Editing a minibinder against a DUF177 domain-containing protein

The target, a DUF177 domain-containing protein from an Acholeplasmataceae bacterium: MKWSLQQLHKHNGKPFSFSGTFNFEKEIENISDILGISEVEVEGIGRNVFEDDFKFDLHIRATLTLEDARTLEPVLYPLDLEVSEVFSTNPDNADAYFVEKNTIDLRPLVWECILLEKPMRIVKEEVTDN

The starting design, an 85-residue minibinder: MSEDEELVARARRFFRKLKERVERLVEEAENLDDEFFAELLAWIFRTYFDFVPSFAKNEKQARLVREIFLDFLEEVIEEIFLKYR

Computed backbone of the complex, before any changes:
Amino acid sequence: MKWSLQQLHKHNGKPFSFSGTFNFEKEIENISDILGISEVEVEGIGRNVFEDDFKFDLHIRATLTLEDARTLEPVLYPLDLEVSEVFSTNPDNADAYFVEKNTIDLRPLVWECILLEKPMRIVKEEVTDN
Amino acid sequence: MSEDEELVARARRFFRKLKERVERLVEEAENLDDEFFAELLAWIFRTYFDFVPSFAKNEKQARLVREIFLDFLEEVIEEIFLKYR
Repeated sequence: MKWSLQQLHKHNGKPFSFSGTFNFEKEIENISDILGISEVEVEGIGRNVFEDDFKFDLHIRATLTLEDARTLEPVLYPLDLEVSEVFSTNPDNADAYFVEKNTIDLRPLVWECILLEKPMRIVKEEVTDN
Repeated sequence: MSEDEELVARARRFFRKLKERVERLVEEAENLDDEFFAELLAWIFRTYFDFVPSFAKNEKQARLVREIFLDFLEEVIEEIFLKYR
């Protein structure tokens, strides 16, 4: 799920769909509170919205294996995220994901979304926030 | 645009999203006591440490991200942590 701006402009403003997976097992090696991560499934639609700005609507699904805060045992934590992001060549667009020269790569964005959705603390079902 | 300017822009975006996540965590919390804020602070630092290796490629870039993180952290403490004391 990586394109040059030239490749993206060949869609001629029409939306395009894509799907794929990411493996982040290397990334979690440095993260002590994430014990495991499934293949991360991504489905999405991209389109050109203005000049070199591209909007991506993503559906991200994965399962984290986290550590129970009390028992230290593995706990599965499913992620099901819907994300909409604009990639832009303008670094002053604070709401956009800045495009590294001539290439849009969804991998860093997807990883950042996962990091932001990790819970502060998790315990098994019998101790819920209800 | 230089590589460092790209890094700064992307890091600022990440920390803005992190601030929004912190606001949601505070809004959803049952109890806003010292233990909650201690856990939240620890979670913020852990998230920062998890982010840096995935983006910063050298010590200069790590330092740039750290400076942005420190500005973000000051903002969160003043606007969120101290507000609920």

The binder meets the target mainly through two helices. The first runs from a target loop bearing Tyr97, Phe98 and Glu100 toward a target helix bearing Glu112 and Leu116. The second faces the target loops around Asp33 and Met120. All structures and outcomes here come from computation, not experiment. Each round edits the working design, the best binder so far, and is compared with it.

Round 1. Q: Glu6, in the first helix, touches target Phe98 and lies near the like charge of target Glu100. Is the binder improved by Glu6Asp? A: It appears not; predicted binding is about the same. Asp6 keeps the Phe98 contact and no longer reaches Glu100, but shortening the acid brings no evident benefit. Glu6 stays.

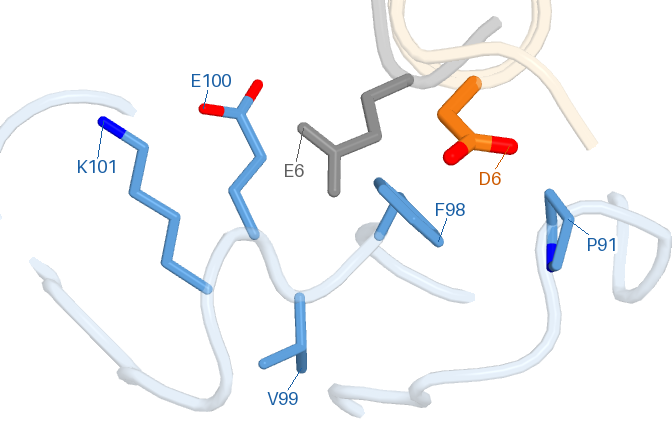
Glu6Asp near target Phe98 and Glu100, with the old side chain gray, the new one orange and target residues blue. These views use one predicted model apiece and draw its polar contacts as dashes; some don't hold up in repeat predictions, and the text doesn't count them.

Round 2. Q: Leu18, in the first helix, rests against target Leu116. Is Leu18Glu harmful or helpful? A: Harmful, the prediction suggests, so Leu18 stays. Glu18 still touches Leu116, but the binder shifts, and its Arg13 and Arg24 lose salt bridges to target Glu112 and Glu117. The cost may lie in this particular rearrangement rather than in the charge alone.

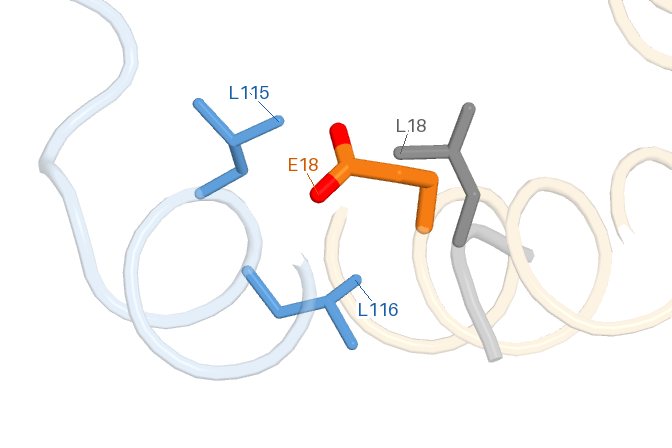
Leu18Glu beside target Leu115 and Leu116.

Round 3. Q: Arg21, further along that helix, hydrogen-bonds to the backbone of target Leu116. What happens to binding in the Arg21Phe variant? A: It is predicted to fall sharply, and the edit is dropped. Phe21 touches target Leu116 and Met120 but cannot donate a hydrogen bond, and binder Trp43 also loses its bond to the target Lys118 backbone. Exposed backbone here probably needs polar partners more than added hydrophobic contact.

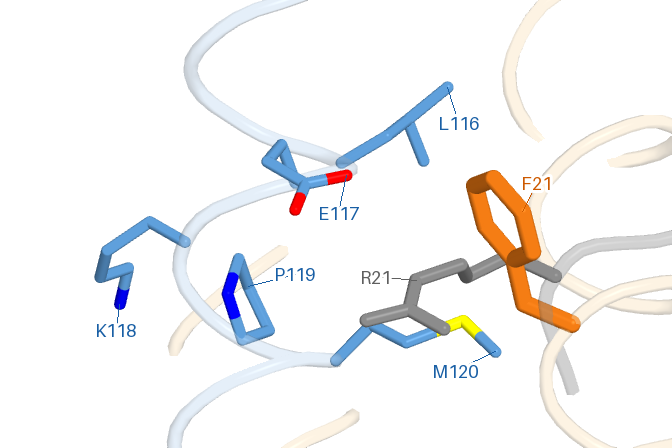
Arg21Phe beside the target stretch from Leu116 to Met120.

Round 4. Q: Met1, in the binder's opening loop, touches target Pro91 and Phe98, while Glu6 meets target Phe98 and Glu100. Does the variant with Met1Pro and Glu6Tyr bind more tightly than the working design? A: Yes, more tightly in the model, and both edits are carried forward. Pro1 keeps only the Phe98 contact, and Tyr6 lies along target Phe98, Val99 and Glu100. Trading a repelling charge for a broad ring may help, though neither edit can be credited separately.

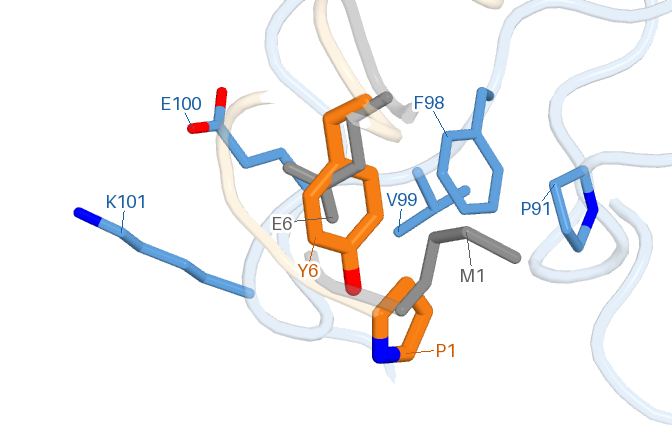
Met1Pro and Glu6Tyr near target Pro91, Phe98, Val99 and Glu100.

Round 5. Q: Arg13, in the first helix, forms a salt bridge with target Glu85 and touches target Ala96 and Tyr97. Would the Arg13Leu variant be preferred for engaging the target? A: No; neither is predicted to bind better, so Arg13 stays. Leu13 gives up the salt bridge but lies against target Asp95 and Tyr97. Its nonpolar bulk may make up for the lost charge pair.

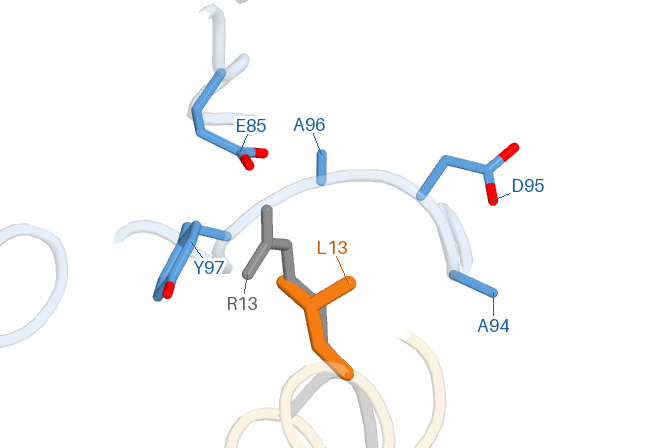
Arg13Leu near target Glu85, Asp95 and Tyr97.

Round 6. Q: Tyr6 spans target Phe98 to Glu100, and Ala9, a helical turn away, touches Phe98. Do Tyr6Val and Ala9Met make the association less stable? A: No, the modelled association becomes more stable, and both edits are kept. Val6 still meets Phe98 and Glu100, while Met9 reaches target Pro91 as well as Phe98. The longer methionine plausibly fills nonpolar space that alanine leaves open, but the gain belongs to the pair.

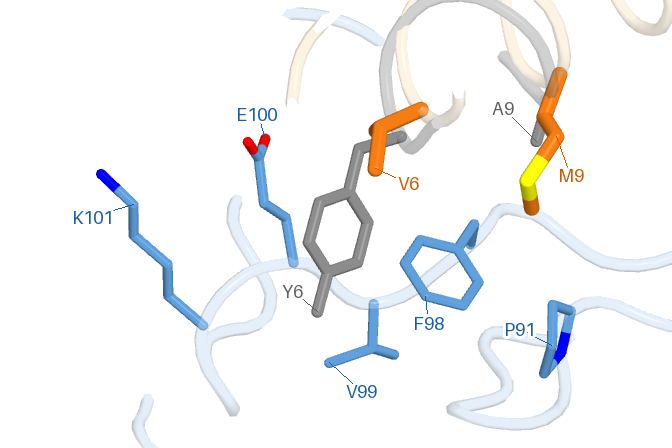
Tyr6Val and Ala9Met near target Pro91, Phe98 and Glu100.

Round 7. Q: Phe51, in the second helix, lies against target Glu112. Is the binder improved by Phe51His? A: It appears not; computed binding hardly changes, and Phe51 stays. His51 hydrogen-bonds to Glu112 and touches target Leu115, while binder Lys17 and Asp50 lose contact with target Leu116 and Leu115, respectively. The gains and losses may cancel.

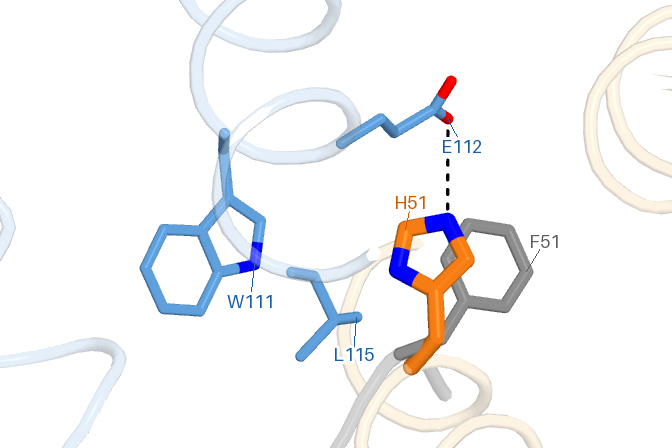
Phe51His near target Glu112 and Leu115.

Round 8. Q: Val6 touches target Phe98 and Glu100, and Glu39, in the second helix, forms a salt bridge with target Arg121. Are Val6Asn and Glu39Lys harmful or helpful? A: Harmful, according to the model, and both are dropped. Asn6 adds a hydrogen bond to Glu100, but Lys39 only grazes target Met120 and Arg121. Reversing a charge opposite arginine is a plausible cause, although the polar residue beside Phe98 could contribute.

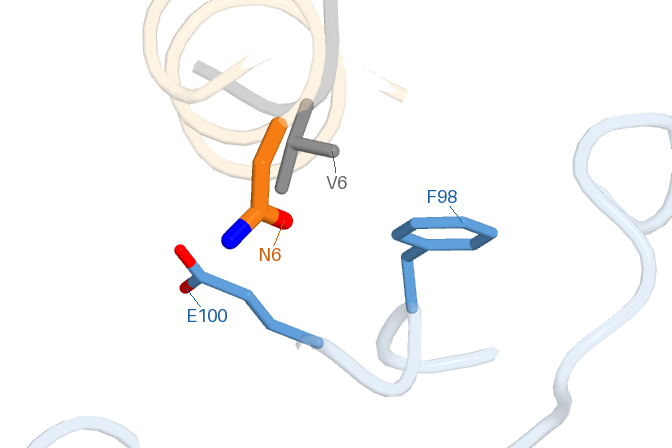
Val6Asn beside target Phe98 and Glu100.

Round 9. Q: In the second helix, Asp50 touches target Ile31 and Leu115 and pairs with target Lys118, despite the like charge of target Asp33 nearby. Ser54 hydrogen-bonds to target Trp111. What happens to binding with Asp50His and Ser54Arg? A: It is expected to stay put, and neither edit is kept. His50 trades the salt bridge for a hydrogen bond to Asp33 and added contact with target Ile34 and Trp111. Arg54 leans on Trp111 but approaches the positive target Arg107. One unfavorable charge pairing replaces another, which may explain the tie.

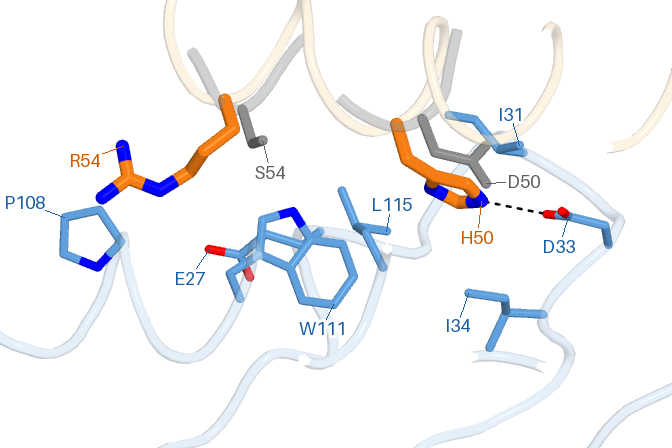
Asp50His and Ser54Arg near target Ile31, Asp33, Ile34, Trp111 and Leu115.

Round 10. Q: Val6 meets target Phe98 and Glu100, while Arg13 now pairs with target Glu85 and Glu112 and touches target Tyr97. Does the variant with Val6Lys and Arg13Val bind more tightly? A: No, less tightly by prediction, so both are dropped. Lys6 keeps the same neighbors without forming a salt bridge to Glu100, and Val13 retains only Tyr97. Since leucine is tolerated at position 13, lost charge alone is an incomplete explanation; valine may be too short, or Lys6 may be responsible.

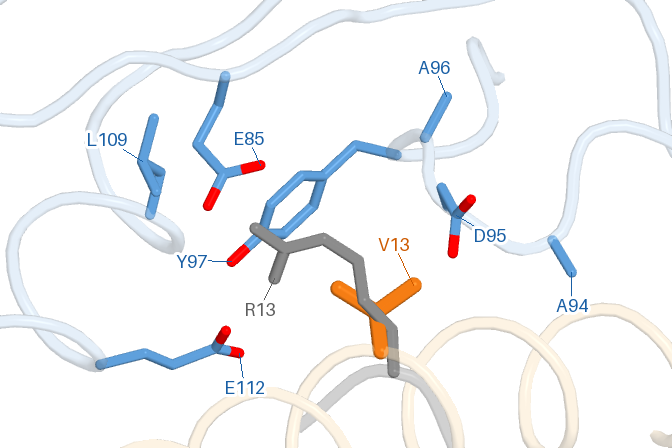
Arg13Val near target Glu85, Tyr97 and Glu112.

Round 11. Q: Phe36, in the second helix, rests on target Met120. Would the Phe36Leu variant be preferred for engaging the target? A: No; the two are predicted to bind about equally, and Phe36 stays. Leu36 makes only faint contact with Met120. The ring may be dispensable because binder Leu25, Leu40 and Trp43 also surround that methionine.

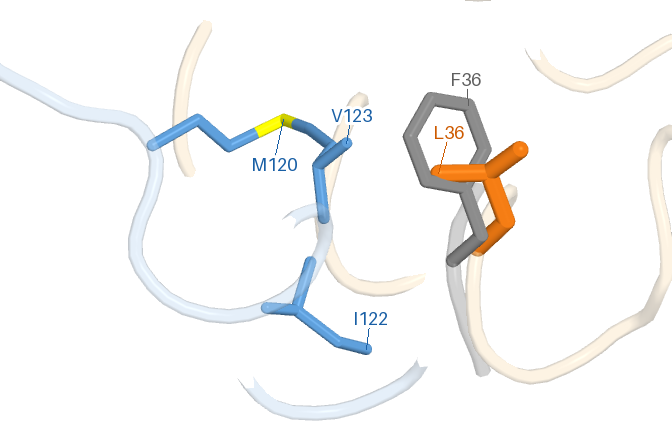
Phe36Leu near target Met120, Ile122 and Val123.

Round 12. Q: Arg13 engages target Glu85, Tyr97 and Glu112, and Asp50 sits against target Ile31 and Leu115 while pairing with target Lys118. Do Arg13Ala and Asp50Tyr make the association less stable? A: Yes, much less stable in the model, and both are dropped. Ala13 has no lasting target contact. Tyr50 keeps Ile31 and Leu115 and hydrogen-bonds to target Asp33, but loses the salt bridge. Stripping away side-chain bulk at 13 and charge pairs in both helices may be too much, though each edit's share is unknown.

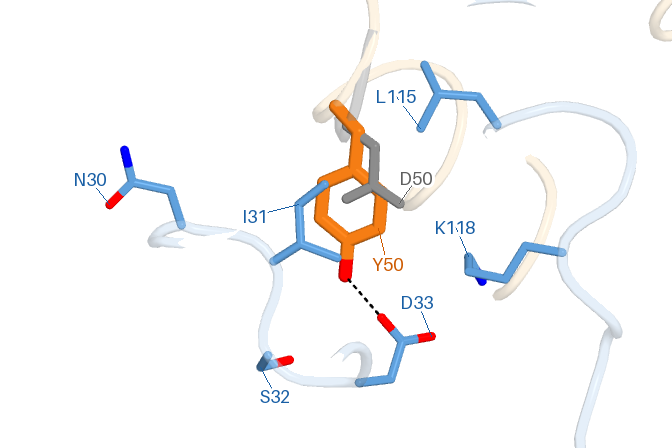
Asp50Tyr near target Ile31, Asp33, Leu115 and Lys118.

Round 13. Q: Pro1 touches target Phe98. Lys17, in the first helix, pairs with target Glu85 and lies against target Leu116. Is the binder improved by Pro1Val and Lys17Tyr? A: It appears not; predicted binding worsens, and neither is kept. Val1 adds contact with target Pro91, while Tyr17 hydrogen-bonds to Glu85 but leaves Leu116. Lysine's charged tip and nonpolar stem may suit this mixed surface better, though the loss of proline could also matter.

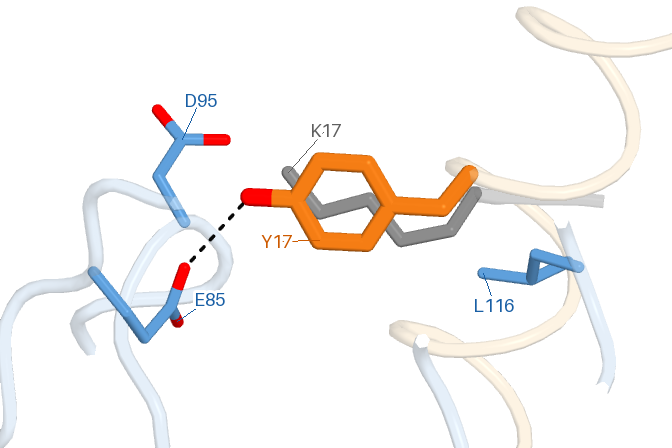
Lys17Tyr near target Glu85, Asp95 and Leu116.

Round 14. Q: In the first helix, Phe14 touches target Glu112 and Leu116, and Arg16 hydrogen-bonds to the backbone of target Ala94. Are Phe14Leu and Arg16Lys harmful or helpful? A: Neither, the computation suggests, so the working design stands. Leu14 loses Leu116, but binder Phe51 picks up that contact, and Lys16 forms a salt bridge with target Asp95. Both edits keep the broad chemical character, which may explain the tolerance.

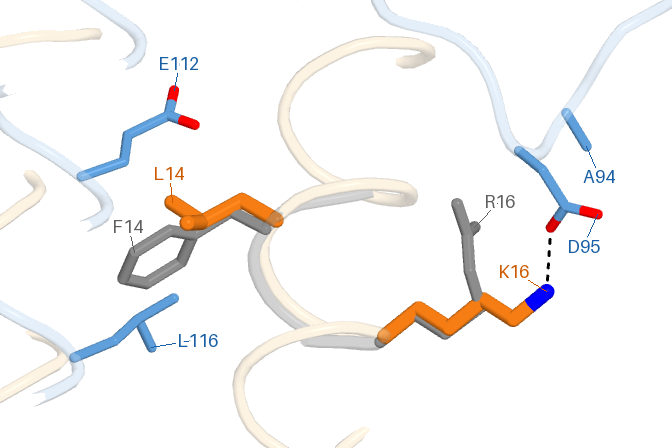
Phe14Leu and Arg16Lys near target Ala94, Asp95, Glu112 and Leu116.

Round 15. Q: Leu18 rests against target Leu116, and Leu40, in the second helix, against target Met120. What happens to binding with Leu18Asp and Leu40Gln? A: It is predicted to stay about level, and neither edit is kept. Asp18 still touches Leu116, Gln40 loses steady contact with the target, and the binder shifts. The contacts do not explain why this is tolerated when Leu18Glu is not, but an acid at 18 is evidently not always costly.

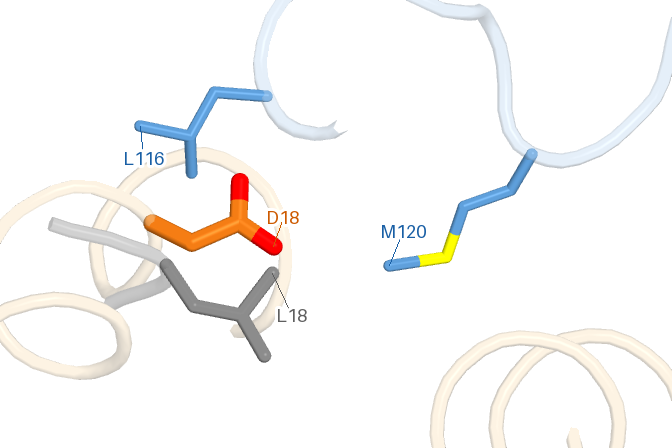
Leu18Asp near target Leu116 and Met120.

Round 16. Q: Phe14 lies against target Glu112 and Leu116. Does the variant with Phe14Leu alone bind more tightly than the working design? A: No, about as tightly in the model, so Phe14 stays. Leu14 again keeps only Glu112, and binder Phe51 gains contact with target Leu115 and Leu116. That neighbor probably compensates, so the tolerance in round 14 does not depend on Arg16Lys.

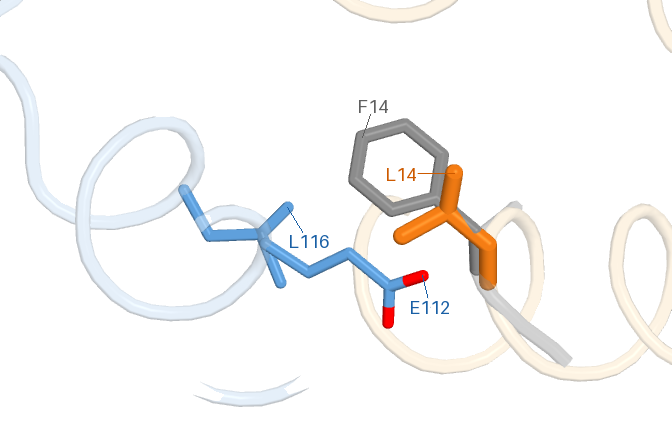
Phe14Leu beside target Glu112 and Leu116.

Round 17. Q: Arg10, in the first helix, touches target Tyr97, hydrogen-bonds to the backbone of target Phe98 and pairs with target Glu100. Would the Arg10Leu variant be preferred for engaging the target? A: Yes, it is predicted to bind better, and the edit is kept. Leu10 gives up both polar links and nestles against Tyr97 and Phe98. Arginine's links come and go between variants, so they may be worth less than a compact hydrophobic side chain beside these aromatic residues.

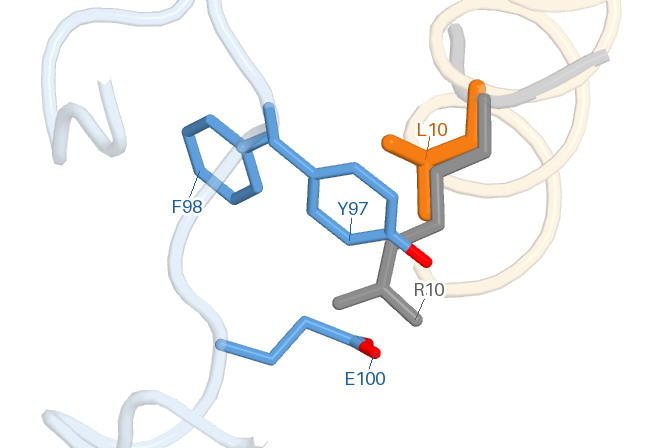
Arg10Leu near target Tyr97, Phe98 and Glu100.

The best design overall carries Met1Pro, Glu6Val, Ala9Met and Arg10Leu. It is predicted to bind far better than the starting design, and its modelled interface is confident.

Its sequence: PSEDEVLVMLARRFFRKLKERVERLVEEAENLDDEFFAELLAWIFRTYFDFVPSFAKNEKQARLVREIFLDFLEEVIEEIFLKYR

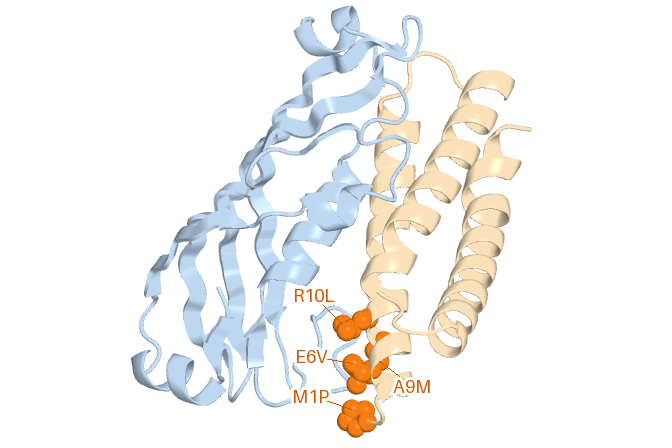
The whole final complex, with the target pale blue, the binder pale orange and the side chains that differ from the start as orange spheres.

What does this target want from a binder? The predictions favor nonpolar side chains around target Pro91, Tyr97 and Phe98, supplied by binder Pro1, Val6, Met9 and Leu10. Every gain comes from this patch, though only Leu10 shows its benefit as a single edit.

Further along, the predictions favor keeping a hydrogen-bond donor at binder position 21 for the target Leu116 backbone, and a sizeable side chain, arginine or leucine, at 13. Paired edits suggest, less firmly, keeping Lys17 opposite target Glu85 and an acid at 39 near target Arg121. Binder Trp43 and Arg46 also bond to the target backbone from Lys118 to Met120, but neither is tested. There is latitude elsewhere: leucine serves at 14 or 36, and histidine at 51.

The single edits to avoid are phenylalanine at 21 and glutamate at 18. The predictions also disfavor the pairs that shrink position 13 to valine or alanine, particularly Arg13Ala with Asp50Tyr.